Biochemist: The target is bacterial shikimate dehydrogenase (NADP(+)): MLVRGTTRIFGIFGDPVAHSLSPLMQNEAFSCAGIDGIYVPFHVAPAALEQGVASLRALKIAGVNVTIPHKEAVCQYLDFVDPEARLIGAVNTIVNRDGLLCGYNTDGKGLLRSLAEDLEFAPRGKRILLLGAGGACRAALVALARGGAAWIGIANRTPARAAALVEEFHISLGGTALASFSLAAEDLSSLAEIDLLVNTSALGLKGESFPEIPWSSFNPGARVYDMVYTRSGTPLLHAARDRGYAAADGLGMLAGQGEESFALWTGTAPPSGVMKGRLLAEFSER

The starting minibinder is: RSERAASLTDASFDAKLAGLAQALADSTDPDEREGIEFQQIAIRRRHEIFRRTDTVDDFLDDVDAYAFEFLNQVAFSPNIDDYDDVFAYFL

Computed backbone of the complex, before any changes:
């Protein structure tokens, strides 16, 4: 794409940022949509975050994504934080509306898109188990509960953290019954009728014990989602597929959150399948 | 992991970072340098987490939450071949 004096500038704030996949998929989407925009990485150290945010106004940068380590700290520098992003406690998307900086979190919507597209799953009326209790879990919890989940269990290595999330959210997400658990097999063995398991953490990766999954508690048509993506698949996905459950990794969520950010910046959805297709092409090599 | 994490101190982080700084100064291979730089970022972040957490379990929970976001950035880097290589940066 040619850059002109009228080209809109987008990007991503991170530390590190050089290996972000967002430039690949966003620039493909701008090109396919015929939008005169470019998306570039901005390596922003924590000490420079306030100045980085101020530069969005000074340079009239149209919008950015925000990733580690800035998603929480950036909120204090914005003029508006969307209510869903405020519940999650993190912003991954800034829209610059004529100097007014508006923060959003598209991770939850990205998850819902991926569940629909990759697993033909909708949360309404469903019973869902989340592994982990960190920021990704908060995004999943808010999105699934607002999507109409009947019940969400949160299981974590530190049970008090899962319990704290339930205590924090049981009123604001009161349409969903919430419960907390440890990762101990005996604690999880009492679960029943699970429709979806979502791993929201790096737990169970090679080199450590993966929690014993309560497979006998799953409904026959249950699905498994691992927010982590690897080229060869995660241990959780292998275990789920070996047992005949439909399973998907986080690549669809990466594309889905990018599509939601694109729509916030441009006012239109990106061309269907373009972002995920670009990511898949990047990883089709050996 | 719990036992390894329980032995960490400010001095152990400082020693690791000093070793990485020396390794980077000695390296001319761009791929090797990139890997060392990833390790430096990961160790500095773990040190920050270590300083703000009071228990090994809280430390490990926060390290794992950070690892999730980091894995989504680096799992496809040509300089990191699989999960084991990525996890080396976090412990």
């Amino acid at each position: 794409m040619l850059v002109r004096g009228t080209t809109r500038i987008f990007g991503i704030f991170g530390d590190p940022v050089a290996h972000s996949l967002s430039p690949l998929m966003q620039n493909e989407a701008f090109s396919c949509a015929g939008i005169d925009g470019i998306y570039v990485p901005f390596h922003v150290a924590p000490a420079a975050l306030e100045q980085g945010v101020a530069s969005l106004r000074a340079l009239k940068i149209a919008g950015v994504n925000v990733t580690i380590p800035h998603k929480e700290a950036v909120c204090q520098y914005l003029d508006f934080v969307d209510p869903e992003a405020r519940l999650i406690g993190a912003v991954n998307t800034i829209v610059n509306r004529d100097g007014l900086l508006c923060g959003y979190n598209t991770d939850g919507k990205g998850l819902l898109r991926s569940l629909a597209e990759d697993l033909e799953f909708a949360p309404r009326g469903k019973r869902i188990l989340l592994l982990g209790a960190g920021g990704a879990c908060r995004a999943a919890l808010v999105a699934l509960a607002r999507g109409g989940a009947a019940w969400i269990g949160i299981a974590n290595r530190t049970p008090a953290r899962a319990a704290a999330l339930v205590e924090e959210f049981h009123i604001s997400l009161g349409g969903t019954a919430l419960a907390s658990f440890s990762l101990a097999a005996e604690d999880l063995s009492s679960l029943a009728e699970i429709d979806l398991l979502v791993n929201t953490s790096a737990l169970g990766l090679k080199g450590e014990s993966f929690p014993e999954i309560p497979w006998s508690s799953f409904n026959p048509g249950a699905r498994v989602y691992d927010m982590v993506y690897t080229r060869s698949g995660t241990p959780l996905l292998h275990a789920a597929r070996d047992r005949g459950y439909a399973a998907a990794d986080g690549l669809g969520m990466l594309a889905g959150q990018g599509e939601e950010s694109f729509a916030l910046w441009t006012g239109t959805a990106p061309p269907s399948g373009v972002m995920k297709g670009r990511l898949l092409a990047e990883f089709s090599e050996r | 992991r719990s036992e390894r994490a329980a032995s960490l101190t400010d001095a152990s982080f400082d020693a690791k970072l000093a070793g990485l700084a020396q390794a980077l100064a000695d390296s001319t291979d761009p791929d090797e340098r990139e890997g060392i730089e990833f390790q430096q970022i990961a160790i500095r972040r773990r040190h920050e987490i270590f300083r703000r957490t009071d228990t090994v379990d809280d430390f490990l929970d926060d390290v794992d939450a950070y690892a999730f976001e980091f894995l989504n950035q680096v799992a496809f880097s040509p300089n990191i071949d699989d999960y084991d290589d990525v996890f080396a940066y976090f412990l």

Structural biologist: Every structure and binding outcome here is a computer prediction rather than a measurement.

Biochemist: With that minibinder as the template, take A67P + F87Y. Binder A67 has no steady contact, while F87 rests on target A202 and L205.

Structural biologist: The variant underperforms in silico, with no reliable placement on the target. Proline may disrupt the binder's fourth helix, though either swap could be responsible.

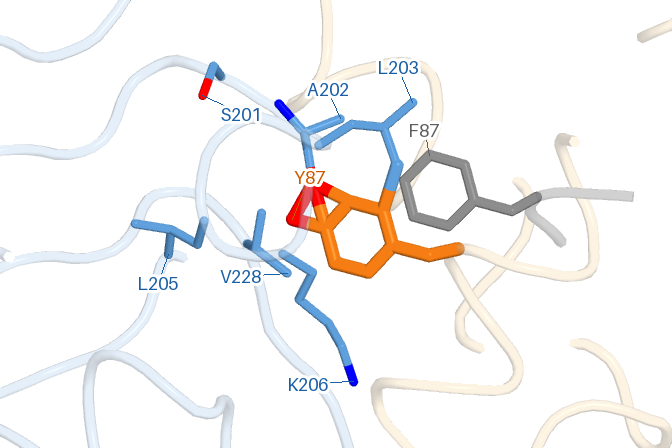
F87Y near target A202 and L205, with the old side chain gray, the new one orange and target residues blue. Here and below, any dashes link polar atoms that lie close in one sampled model; the description keeps to bonds found in a majority of the models.

Biochemist: And Q73H + S77K? Q73 hydrogen-bonds to target T67 and touches I68; S77, in a loop, touches target H19.

Structural biologist: This is expected to be a weaker binder. Its position is again uncertain, so contacts offer no explanation.

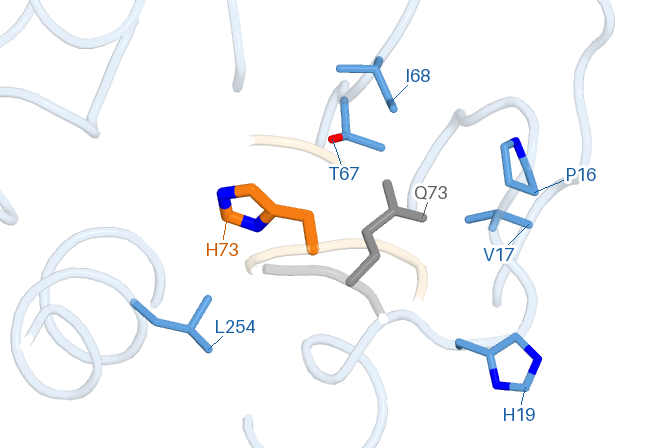
Q73H near target H19, T67 and I68.

Biochemist: What about A65D + F76E? A65 has no steady partner, and loop residue F76 lies against target L21, Y229 and F283.

Structural biologist: The pair is expected to enhance affinity and becomes the template. D65 hydrogen-bonds to the backbone of target G135, and E76 to target Y229 and the L21 backbone. Binder N72 gains backbone partners in target M227 and Y229. These polar anchors probably outweigh the lost ring.

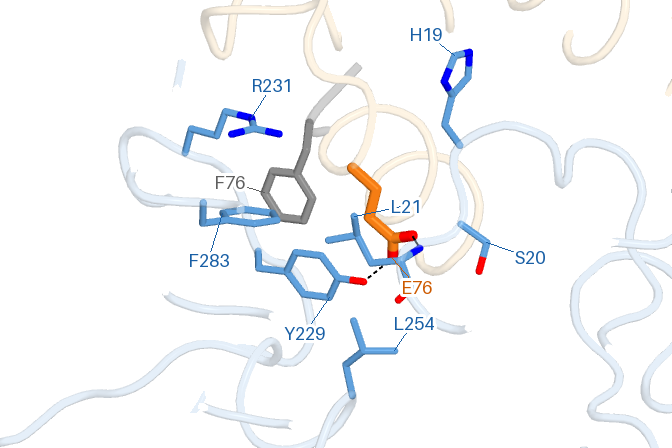
F76E near target L21, Y229 and F283.

Biochemist: Next is I41Y + D84Q. I41, in the third helix, touches target P16; D84, in the fifth, forms a salt bridge with target K206.

Structural biologist: It underperforms in silico. Y41 hydrogen-bonds to the backbone of target D15, but neutral Q84 only leans on target L205 and K206. The binder shifts, and its F38 leaves target H19, which may add to the cost.

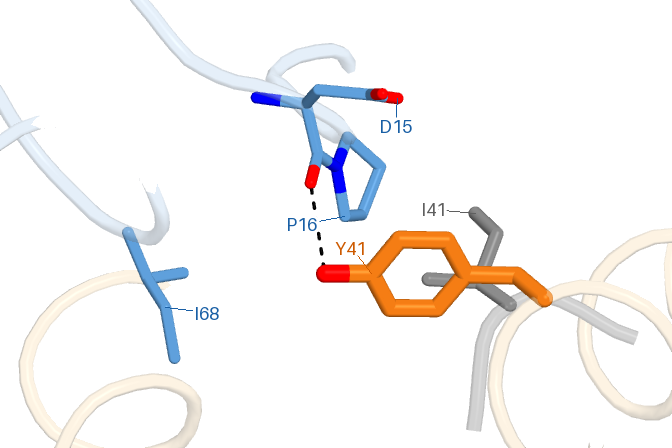
I41Y near target D15 and P16.

Biochemist: How does F68L + E69S fare? Binder F68 sits among target A136, T200, S201, M227 and V228. E69 touches target I68 and pairs with K71, close to acidic D107.

Structural biologist: The swaps are expected to reduce affinity. L68 retains target T200, M227 and V228, while S69 keeps only I68. The missing salt bridge is a plausible cause.

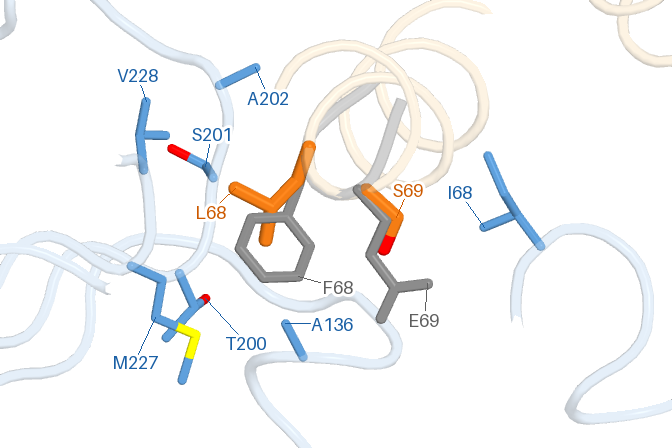
F68L + E69S near target I68, M227 and V228.

Biochemist: And L60R + F68L? L60, in the fourth helix, lies against target R157, and F68 occupies that same pocket.

Structural biologist: This outperforms the template in silico and replaces it. R60 hydrogen-bonds to target T158, despite the like charge of nearby R157, and L68 packs as in the previous variant. Leucine is evidently acceptable, suggesting that E69S was the earlier liability, unless R60 compensates here.

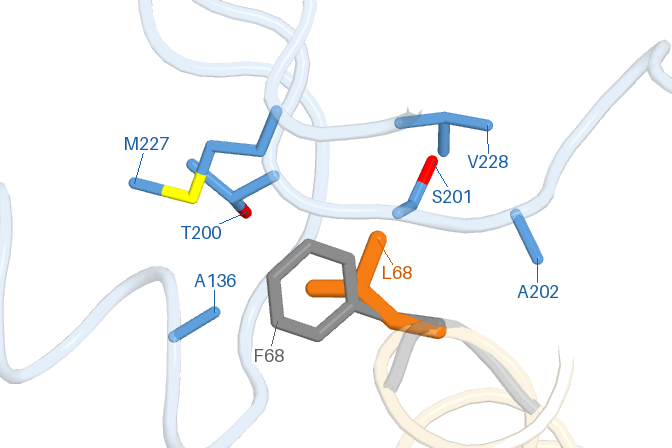
F68L near target T200, M227 and V228.

Biochemist: Consider V74N + P78D. V74 has no steady contact now, and loop residue P78 grazes target H19, R231 and R286.

Structural biologist: That is expected to be a far weaker binder. N74 brushes target P16 and H19, D78 finds no lasting partner, and the binder moves, pulling its E34 off H19. Proline may have been holding the loop in shape.

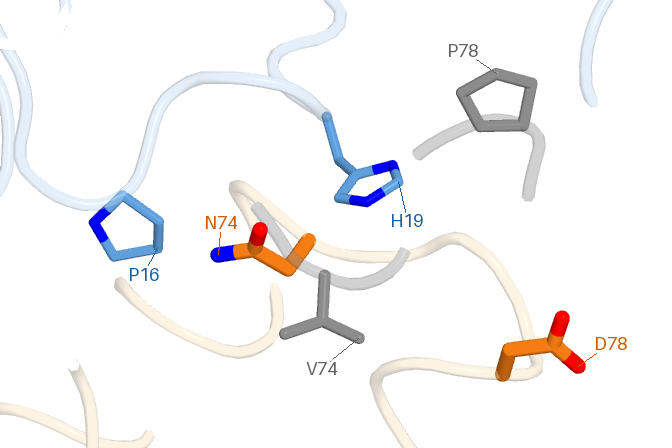
V74N + P78D near target P16 and H19, with the old binder laid onto the new pose.

Biochemist: What of Q73L + D84A? Q73 hydrogen-bonds to target T67 and touches P16 and I68; D84 currently lacks a steady partner.

Structural biologist: It underperforms badly in silico. L73 packs against target P16, S20 and I68, and A84 against K206. Leucine cannot supply the hydrogen bond, and binder E76 loses both of its own, so a polar network may be unravelling.

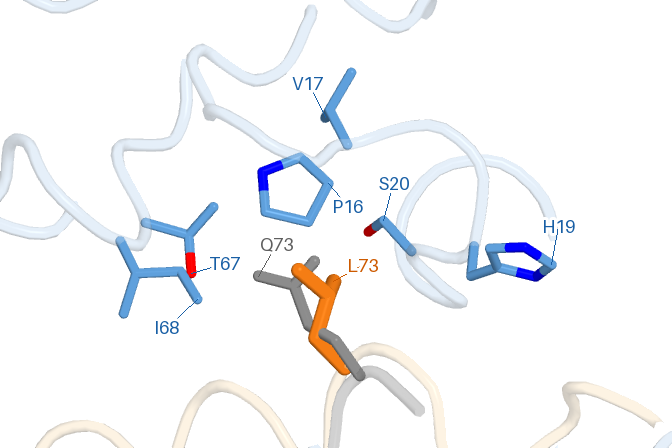
Q73L near target P16, S20, T67 and I68.

Biochemist: Then E76Q + P78A? E76 hydrogen-bonds to target L21 and Y229, while P78 makes only glancing contacts.

Structural biologist: These are expected to reduce affinity sharply. Q76 loses those bonds, and A78 just skims target R286. The charge may matter near target R231 and R286, but losing proline is again a suspect.

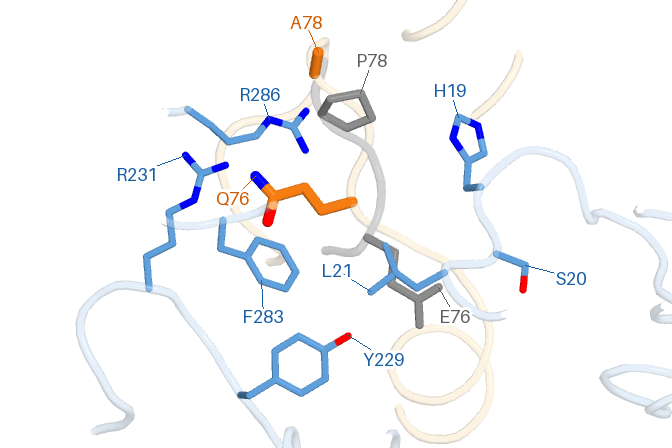
E76Q + P78A near target L21, Y229, R231 and R286.

Biochemist: Take D57Y + A75P. D57 touches target T158. A75 rests on target Y229 and hydrogen-bonds to R231 through its own backbone.

Structural biologist: The variant is expected to be a much weaker binder, and no dependable complex emerges. Proline could distort the loop, or tyrosine could crowd target T158.

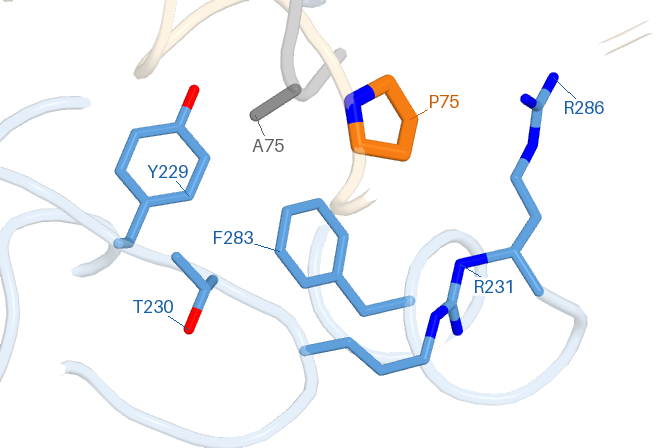
A75P near target Y229 and R231.

Biochemist: And I41K + D57Y, where the old residues touch target P16 and T158, respectively?

Structural biologist: It also underperforms heavily in silico, without a trustworthy pose. Suspicion falls on the shared D57Y, although lysine may suit nonpolar target P16 poorly too.

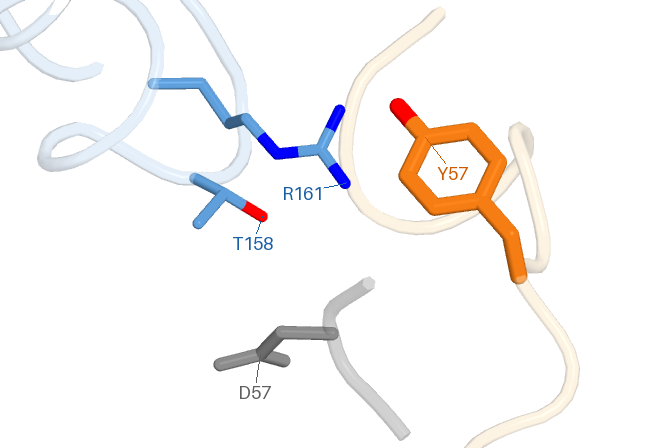
D57Y near target T158 and R161, with the variant laid onto the earlier design's pose.

Biochemist: What about R46I + V74N? Neither old residue contacts the target steadily.

Structural biologist: This is expected to be a stronger binder and becomes the template. I46 has no steady partner, and N74 only brushes target P16 and H19. Elsewhere, binder D64 gains a hydrogen bond to the backbone of target A202, so the benefit may be indirect. The result also points to P78D as the likelier problem in the earlier V74N variant.

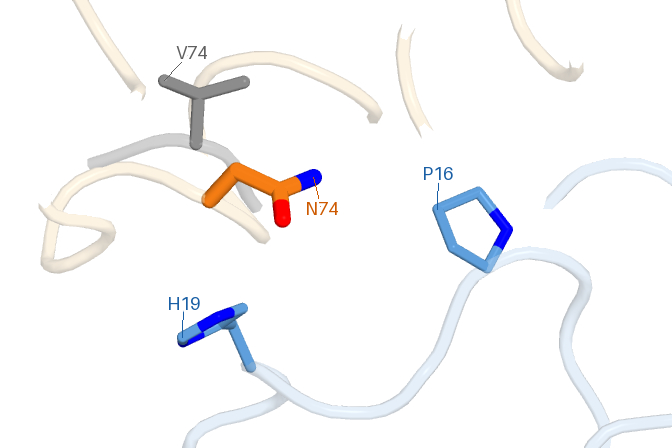
V74N near target P16 and H19.

Biochemist: Next, I41M + R60F. I41 touches target D15 and P16; R60 lies against target R157 and hydrogen-bonds to it through the binder backbone.

Structural biologist: The pair is expected to reduce affinity. M41 keeps both partners, and F60 still touches target R157 but lacks the hydrogen bond. Binder D58 loses one to target R161, so this polar patch may be less well satisfied.

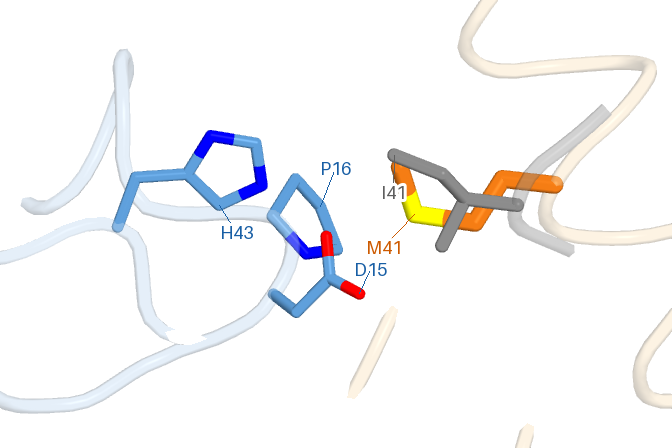
I41M near target D15 and P16.

Biochemist: How about F38R + D84E? F38 covers target P16 and H19, and D84 touches target K206.

Structural biologist: It underperforms in silico. R38 keeps the same partners, while E84 moves to target L205. An aromatic ring may suit proline and histidine better, though the contacts leave the cause unclear.

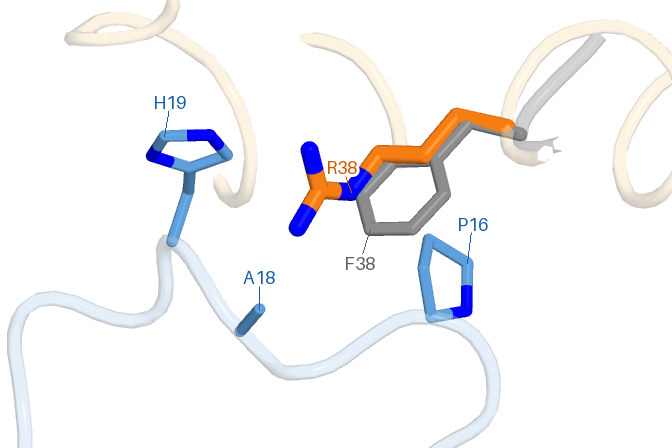
F38R near target P16, A18 and H19.

Biochemist: And Y66W + D85Y? Y66 packs against target I68, and D85 forms a salt bridge with target K206.

Structural biologist: They are expected to reduce affinity greatly. W66 still meets target I68, but Y85 has no steady contact. The lost charge pair probably contributes, and tryptophan's bulk might too.

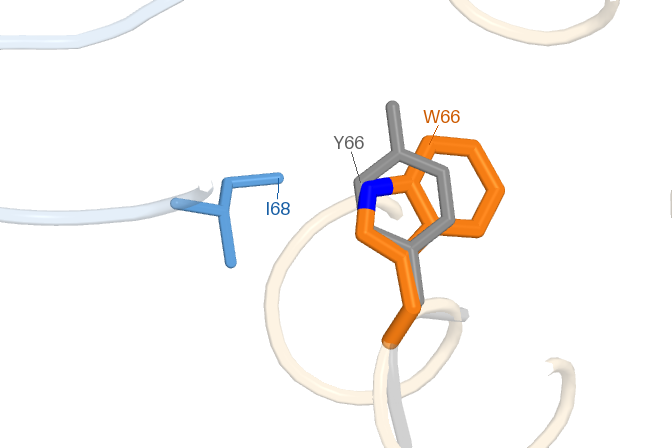
Y66W near target I68.

Biochemist: Consider E34K + A67Y. E34 hydrogen-bonds to target H19, while A67 just grazes target A202.

Structural biologist: This is expected to be a weaker binder. Y67 settles against target A202, but K34 hardly reaches H19. The added packing apparently fails to repay the lost hydrogen bond.

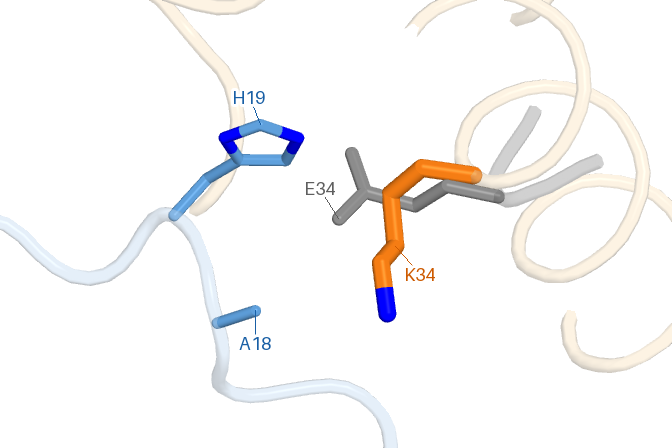
E34K near target A18 and H19.

Biochemist: What about K16E + G19A? Both sit in the binder's second helix, without steady target contacts.

Structural biologist: It performs about the same in silico, probably because both new residues also stay clear of the target. The template stands.

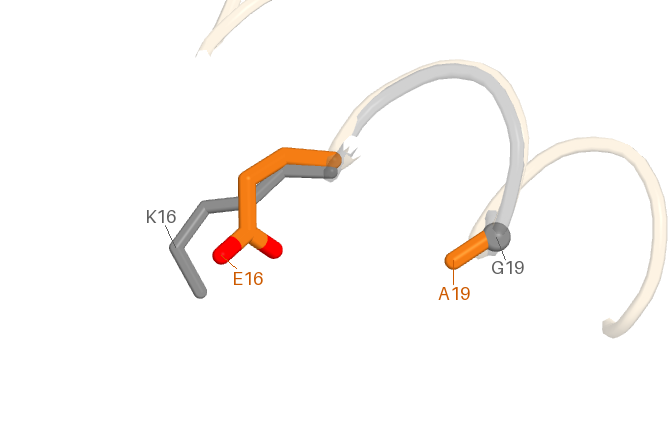
K16E + G19A, with no target residue close enough to be drawn.

Biochemist: Which design comes out best overall?

Structural biologist: The one carrying R46I + L60R + A65D + F68L + V74N + F76E. It has a confidently modelled interface and is expected to be a far stronger binder than the start.

Its sequence is: RSERAASLTDASFDAKLAGLAQALADSTDPDEREGIEFQQIAIRRIHEIFRRTDTVDDFRDDVDDYALEFLNQNAESPNIDDYDDVFAYFL

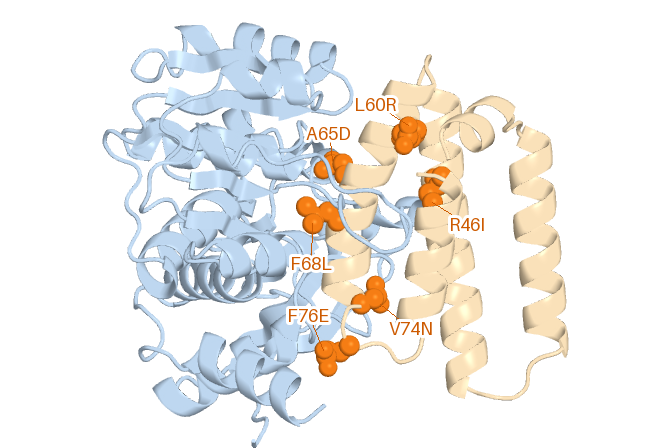
The final complex, with the target pale blue, the binder pale orange and side chains that differ from the start as orange spheres.

Biochemist: So what does this target want from a binder?

Structural biologist: The predictions favor an acidic face along the fourth helix and its neighbors, though paired swaps leave individual credit uncertain. Binder D58, D61 and D62 meet the target's R157 and R161 patch, E69 pairs with target K71, and D85 with target K206. E76 ends up paired with target R231. Binder D64, D65 and N72 hydrogen-bond to the target backbone, and E34 to target H19.

Between these anchors, they favor nonpolar packing: binder L68 against target M227 and V228, Y66 and F70 against target I68, and F38 and I41 against target P16. Keep glutamine at binder position 73 and proline at 78. Avoid new prolines at 67 or 75, tyrosine at 57, and swaps that strip the acids from 34, 69, 76 or 85.